The target is a small toxin-binding domain from a Neiella protein of the Xre/MbcA/ParS-like antitoxin family. Antitoxins of this kind bind and neutralize a partner toxin. The binder is a nanobody, a single antibody domain that grips its target mainly through three loops, CDR1, CDR2 and CDR3. Residues in both proteins are counted straight along the chains shown.

Target sequence: MDHYKSIFELARKVLGDRRLAESWMTTKLASLNNQTPEELLKSSANGHKELEGYLSNMLDVMCGAK
Starting nanobody: QVQLVETGGGLVQPGGSLKLSCAASGSSFRLLNLGWYRQAPGKQRELVATMSADGSTNSEDSVKGRFTISRDNAKNTVYLQMNSLKPEDTAVYYCNAGHLLFPSTSYWGQGTQVTVSS

The predicted pose of the binder on its target:
Amino acid sequence: MDHYKSIFELARKVLGDRRLAESWMTTKLASLNNQTPEELLKSSANGHKELEGYLSNMLDVMCGAK
Amino acid sequence: QVQLVETGGGLVQPGGSLKLSCAASGSSFRLLNLGWYRQAPGKQRELVATMSADGSTNSEDSVKGRFTISRDNAKNTVYLQMNSLKPEDTAVYYCNAGHLLFPSTSYWGQGTQVTVSS
Repeated sequence: MDHYKSIFELARKVLGDRRLAESWMTTKLASLNNQTPEELLKSSANGHKELEGYLSNMLDVMCGAK
Repeated sequence: QVQLVETGGGLVQPGGSLKLSCAASGSSFRLLNLGWYRQAPGKQRELVATMSADGSTNSEDSVKGRFTISRDNAKNTVYLQMNSLKPEDTAVYYCNAGHLLFPSTSYWGQGTQVTVSS
């Protein structure tokens, strides 16, 4: 599976907007050692799992579980 | 990316009540940490109340028991219920948001005037 496409679609689901998901994929995040999600996917074999966990936590917030 | 619009300000007598609304446009309202700030003429902007994305709230001592922050996720709106208003509460009230997925960015509304006067 294309990890970029998978993470992008998850981000789009969380954010509800394609342009926001595009923006997030290129946003440097301190929690990712000042890497963007796109950079992390290219630089780390485990990057997609880290990003899935990150976005899954945000989905939990959106559903009121936190 | 997030736009905030405050409404509900106005002139009210001491002891009166107002309810401020802040409508957020954009997406992912549930991912916003929300706050209300106020600025009186010649003073620095000060925090009034906050609501974290998880629903936790906090308010400054000077407004505790009088002001209540709440949110309606279905309407993408955060509220500030202000009771027992005093002349010292006179200020421009601003809505503020931080987005959990964009933590370096803060969003502000343009403010709504609250005036408490006889």

The site on the target is mostly greasy. Its helices offer Val14, Leu15, Leu20, Trp24, Tyr54, Leu55, Met58, Val61 and Met62, with Ser23 among them, and nearby loops add Gly16, Asp17, Thr27, Leu29 and Lys66. In the starting model, the nanobody's Leu101 and Phe102 in CDR3 covered the area around the target's Leu15 and Trp24, while Leu100 touched Met58 and Pro103 touched Leu29. In CDR1, Leu31 and Arg30 lay against the target's Met62, and Ser27 and Ser28 hydrogen-bonded to the backbone of Leu15. All structures here are models, and every change in binding was judged by a computer's confidence in the modelled interface, never by a lab measurement.

The first step joined S28T + D54N, in CDR1 and CDR2. Predicted binding was about level with the incumbent, which stayed in place. Thr28 kept the hydrogen bond to the target's Leu15 backbone, added one to Val14 and touched Met62, while Asn54 only grazed Lys66. The additions were probably too small to matter.

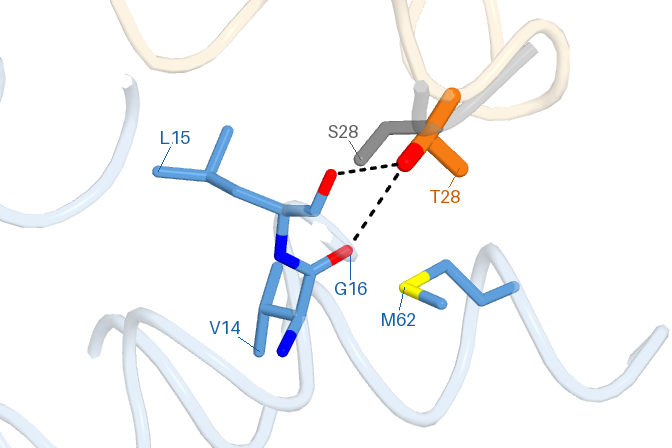
S28T, with the old side chain in gray, the new one in orange and the target's Val14, Leu15, Gly16 and Met62 in blue. Each close-up shows one of several predicted models, with close polar atoms joined by dashes; the discussion ignores those that don't recur across predictions.

Next came D54Y + F102Y, a poorer predicted binder than the incumbent, so it was dropped. Asp54 had no steady contact to lose, but Phe102 had been lying against the target's Leu15, Ser23, Trp24 and Thr27. The model gave no reliable placement for the variant. Tyrosine's extra hydroxyl may have suited that greasy surface badly, though the pair cannot be separated.

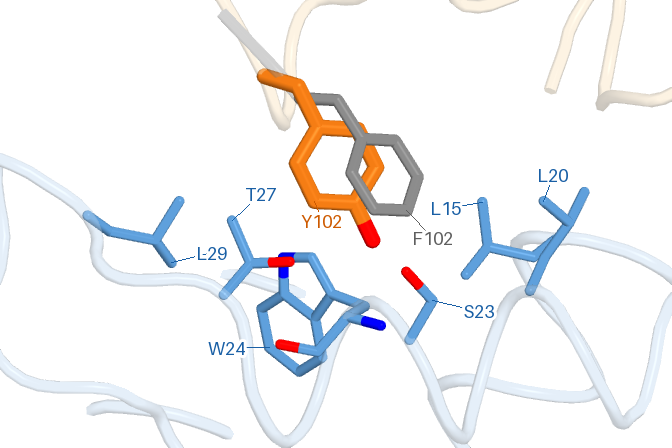
F102Y laid onto the earlier design's pose, near the target's Leu15, Ser23, Trp24 and Leu29.

The following step, L100N + F102W, was also expected to hurt binding, and the incumbent stood. Leu100 had touched the target's Met58, and Phe102 had its contacts around Trp24; neither new residue could be placed with confidence. Polar Asn100 was probably a poor partner for Met58, and Trp102 may have been too bulky, but either could have done the damage.

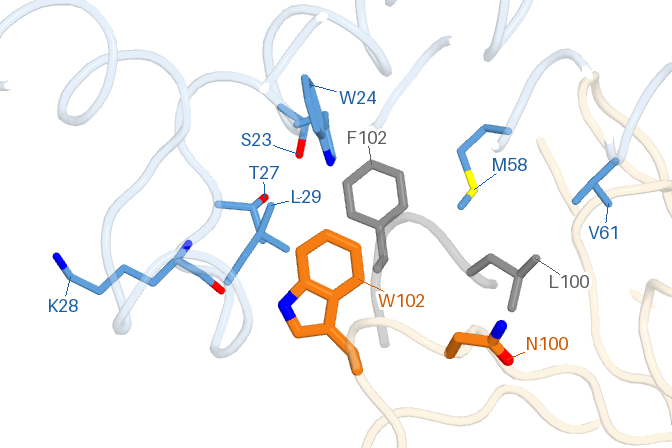
F102W and L100N laid onto the earlier design's pose, near the target's Trp24, Leu29, Met58 and Val61.

With L31Y + L101V, predicted affinity was lower, and the incumbent was kept. Leu31 in CDR1 had rested on the target's Met58, Val61 and Met62, and Leu101 on a wide patch from Val14 to Met58. The new contacts were too uncertain to read. Valine's shorter side chain may have filled less of that patch, with Tyr31's share of the loss unknown.

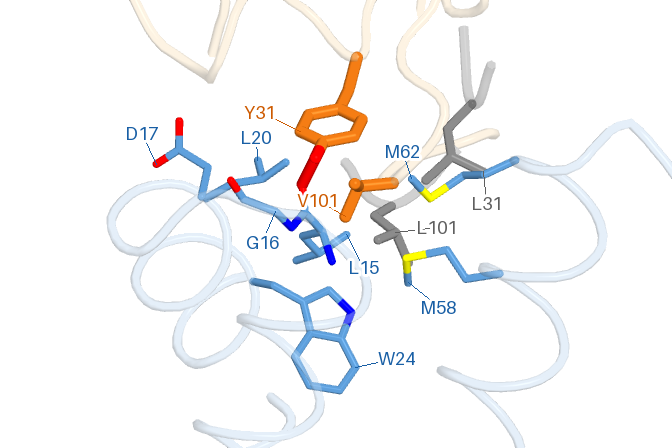
L101V and L31Y, near the target's Leu15, Trp24, Met58 and Met62.

S28T returned in the next step, this time as S28T + L101M. Predicted binding was far stronger, and the double variant became the incumbent. Met101 still covered the target's Val14, Leu15, Trp24, Tyr54 and Met58, but lost Leu55 and its own backbone's hydrogen bond to Trp24. Thr28 now touched Leu15 and Met62 without the earlier hydrogen bond. The contact list does not explain so large a gain; methionine's flexible, greasy side chain may have fitted the patch better.

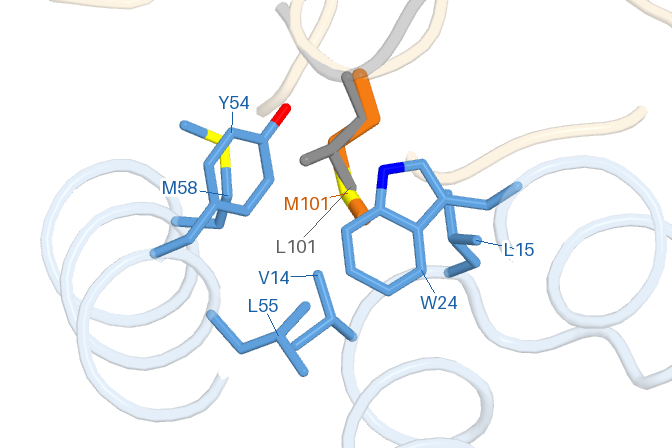
L101M, near the target's Val14, Leu15, Trp24, Tyr54, Leu55 and Met58.

L34M + S56G altered two positions, in CDR1 and CDR2, that had no steady contact with the target. The pair was a better predicted binder and was carried forward. Neither new residue reached the target, yet Ser27 regained its hydrogen bond to the Leu15 backbone and Thr28 formed a backbone-to-backbone one with Leu15, while Pro103 let go of Leu29. Any benefit was presumably indirect, perhaps through loop shape, and the pair leaves its source open.

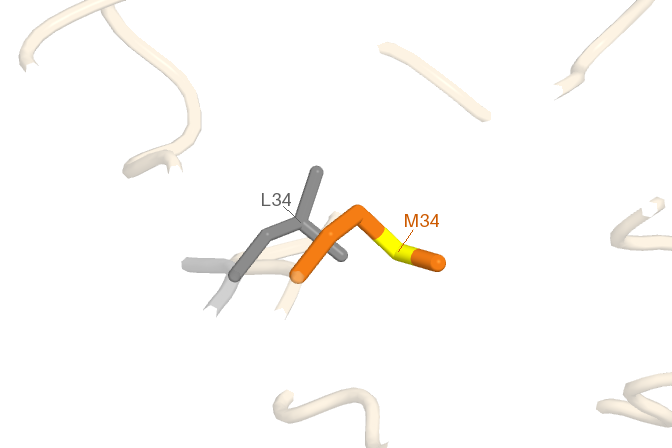
L34M, with no target residue close enough to be drawn.

T28S + L100Y put serine back at position 28 and tyrosine at 100. Predicted affinity was far lower, so the incumbent held. Thr28 had been hydrogen-bonding to the target's Val14 and Leu15 and touching Met62, and Leu100 had been against Met58. No dependable contacts emerged for the replacements. The larger, partly polar Tyr100 may have fitted poorly beside Met58, but the serine cannot be cleared.

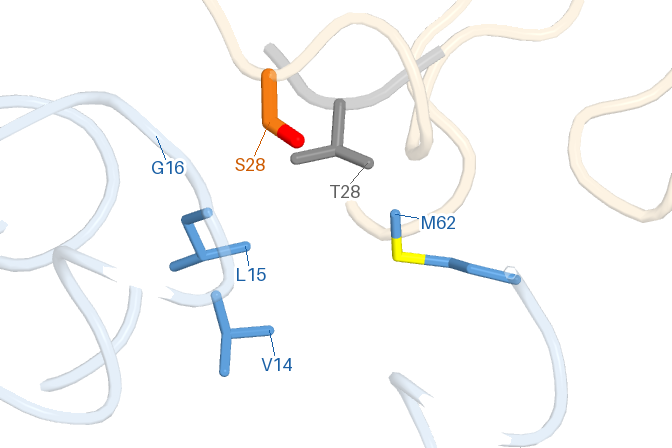
T28S, near the target's Val14, Leu15, Gly16 and Met62.

S27F was tested alone, in CDR1, and was expected to hurt binding badly; it was set aside. Ser27 had hydrogen-bonded to the backbone of the target's Leu15. Phe27 lay against Leu20 instead, and that bond was gone. A bulky ring that cannot make the side-chain hydrogen bond was apparently a bad trade here, even with a greasy neighbor.

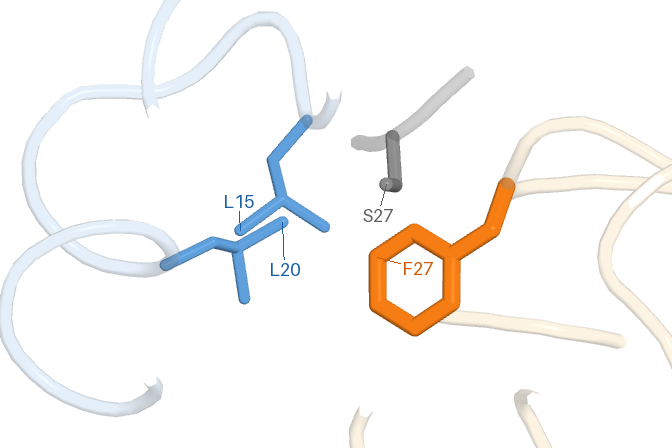
S27F, near the target's Leu15 and Leu20.

L100V + F102W revisited two CDR3 positions, and predicted binding was far weaker, leaving the incumbent unchanged. Before the step, Leu100 had touched the target's Met58, and Phe102 had covered Leu15, Leu20, Ser23 and Trp24. The variant's interface could not be resolved. Val100 stayed greasy but was shorter, and Trp102 was larger than phenylalanine, so either a gap or a clash is plausible.

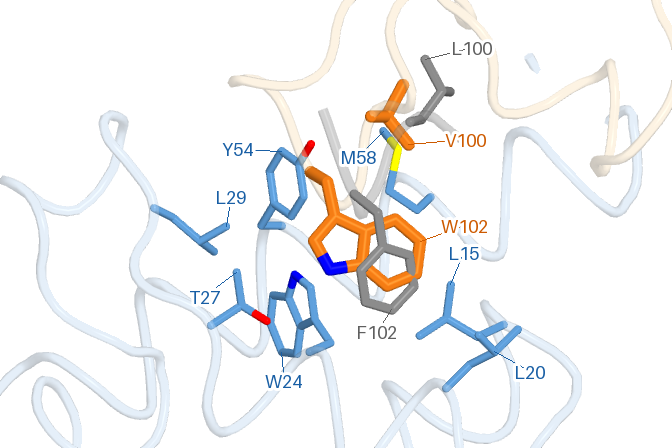
F102W and L100V, near the target's Leu15, Leu20, Trp24, Leu29 and Met58.

In CDR2, A53F was made by itself. It was a better predicted binder and became the new incumbent. Ala53 had only brushed the target's Val61, whereas Phe53 lay firmly against it. Arg30 lost a hydrogen bond to the Met62 backbone in the process. The larger greasy surface on Val61 probably outweighed that loss.

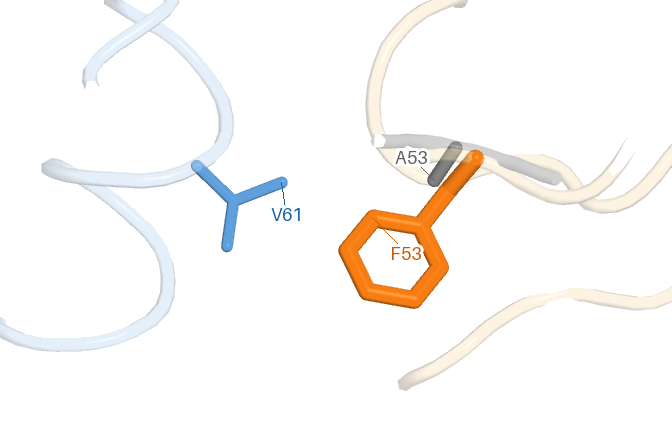
A53F, near the target's Val61.

F53V + F102Y then shrank the new phenylalanine and put tyrosine at 102. Predicted binding was far weaker, and the incumbent remained. Phe53 had been on the target's Val61, and Phe102 on Leu15, Leu20, Ser23 and Trp24; the model was unsure where either replacement sat. Less greasy surface at 53 and an added hydroxyl at 102 could each have contributed.

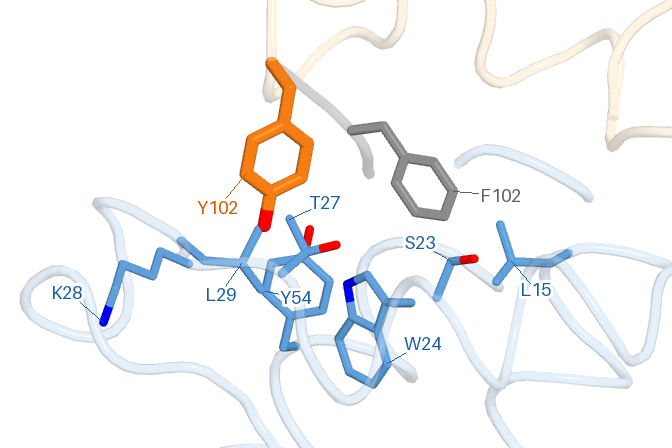
F102Y laid onto the earlier design's pose, near the target's Leu15, Ser23, Trp24, Leu29 and Tyr54.

T28D, a lone CDR1 substitution, was a far poorer predicted binder and was not kept. Thr28 had hydrogen-bonded to the target's Val14 and Leu15 backbones and touched Met62. Asp28 kept only Met62, and Ser27's bond to Leu15 vanished too, though Arg30 gained one to the Met62 backbone. A negative charge probably sat badly against this greasy surface.

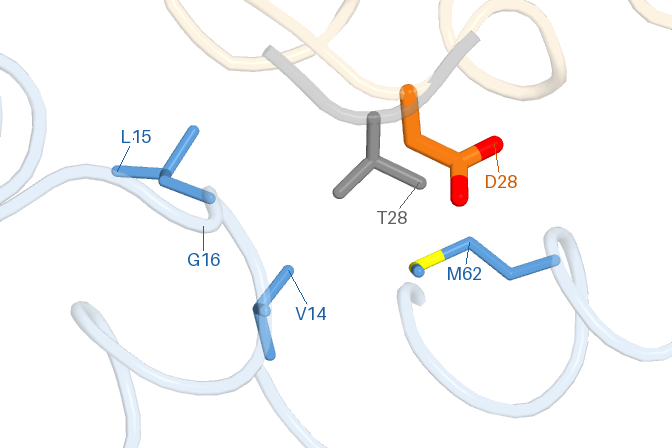
T28D, near the target's Val14, Leu15, Gly16 and Met62.

L31F, also alone, was expected to hurt binding severely, so the incumbent stood. Phe31 actually touched more of the target than Leu31 had, adding Val14 and Met58 to Val61 and Met62, and Arg30 gained Val61 and Gly64. But the hydrogen bonds from Ser27 and Thr28 to Val14 and Leu15 were lost. The bigger ring may have pushed CDR1 out of place.

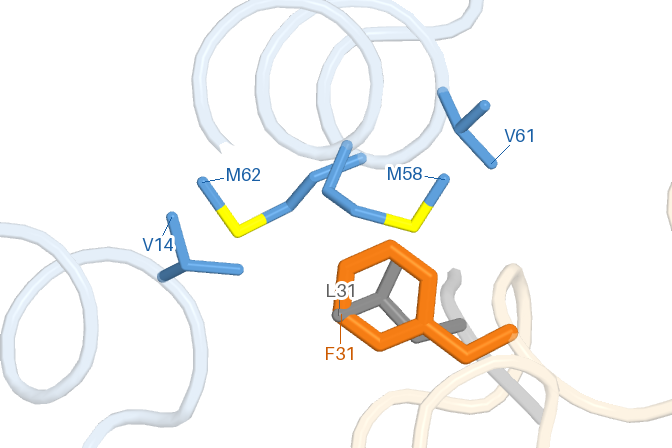
L31F, near the target's Val14, Met58, Val61 and Met62.

T28W + H99V paired CDR1 with CDR3. Predicted affinity was far lower, and the pair was discarded. Thr28 had its hydrogen bonds to the target's Val14 and Leu15, whereas His99 merely skimmed Leu15. No trustworthy arrangement was found for the variant. Trp28 was probably too large for the place Thr28 had filled, though His99's role was not isolated.

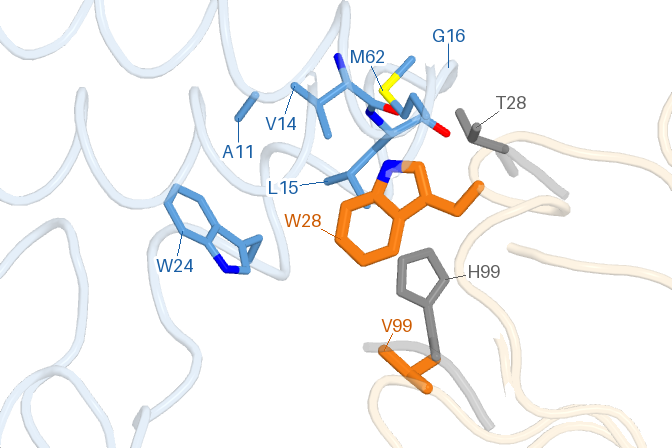
T28W and H99V laid onto the earlier design's pose, near the target's Val14, Leu15, Trp24 and Met62.

G26K + R30K placed two lysines in CDR1, and predicted binding was far weaker; the incumbent was retained. Gly26 had passed close to the target's Leu15, Asp17 and Leu20, and Arg30 had lain on Met62. The new contacts could not be modelled with confidence. R30K preserved the charge, so the long side chain added at Gly26 may have been the greater burden, but this is unproven.

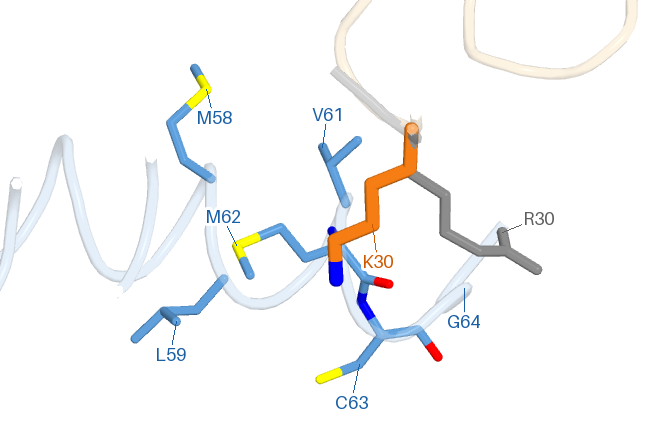
R30K laid onto the earlier design's pose, near the target's Met58, Val61, Met62 and Gly64.

R30P + F102S was likewise a far poorer predicted binder, and the incumbent was unchanged. Arg30 had touched the target's Met62, and Phe102 had covered Leu15, Leu20, Ser23 and Trp24. The variant's pose was too uncertain to interpret. Small, polar Ser102 could hardly have replaced the lost aromatic surface, while Pro30 may have harmed the loop as well.

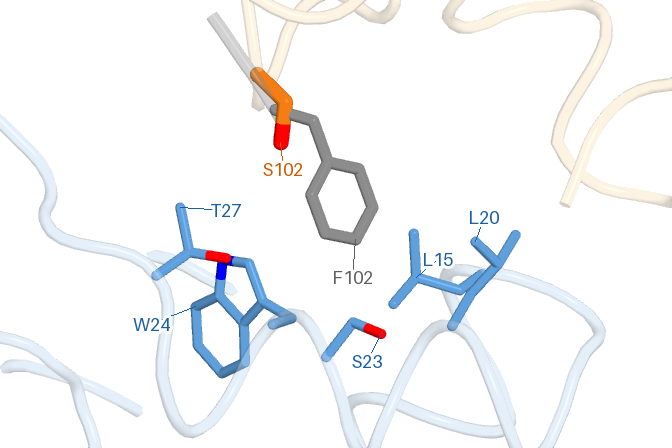
F102S laid onto the earlier design's pose, near the target's Leu15, Leu20, Ser23, Trp24 and Thr27.

The best design overall was therefore the one from the A53F step, carrying S28T, L34M, A53F, S56G and L101M. Its predicted binding was far stronger than the starting nanobody's.

Best design: QVQLVETGGGLVQPGGSLKLSCAASGSTFRLLNMGWYRQAPGKQRELVATMSFDGGTNSEDSVKGRFTISRDNAKNTVYLQMNSLKPEDTAVYYCNAGHLMFPSTSYWGQGTQVTVSS

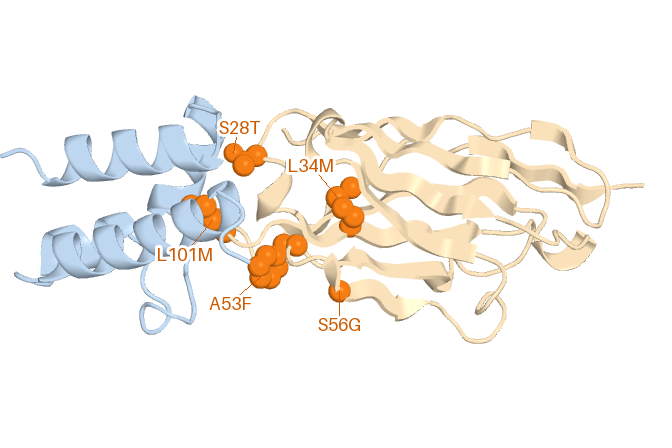
The whole complex, with the target in pale blue, the binder in pale orange and the side chains that differ from the start as orange spheres.

The predictions favor a greasy CDR3 on this target, ringed by small hydrogen-bonding residues in CDR1. Methionine at 101 sat over the target's Val14, Leu15, Trp24, Tyr54 and Met58; it arrived with S28T, which had made little difference beside D54N, so methionine is the likelier source of the gain, though not proven. Phenylalanine at 102 covered Leu15, Leu20, Ser23 and Trp24, and every design with tyrosine, tryptophan or serine there lost, always alongside another substitution. Leucine at 100, on Met58, has the same kind of support. In CDR1, a small serine at 27 and threonine at 28 are favored for their bonds to the Val14 and Leu15 backbones; phenylalanine at 27 and aspartate at 28 each failed alone. Leucine at 31 suited Val61 and Met62 better than phenylalanine, despite the latter's wider contact. In CDR2, phenylalanine at 53 helped on its own by covering Val61. The main things to avoid are bulk or negative charge in the CDR1 hydrogen-bonding stretch and, less certainly, polar groups in the greasy CDR3 contacts.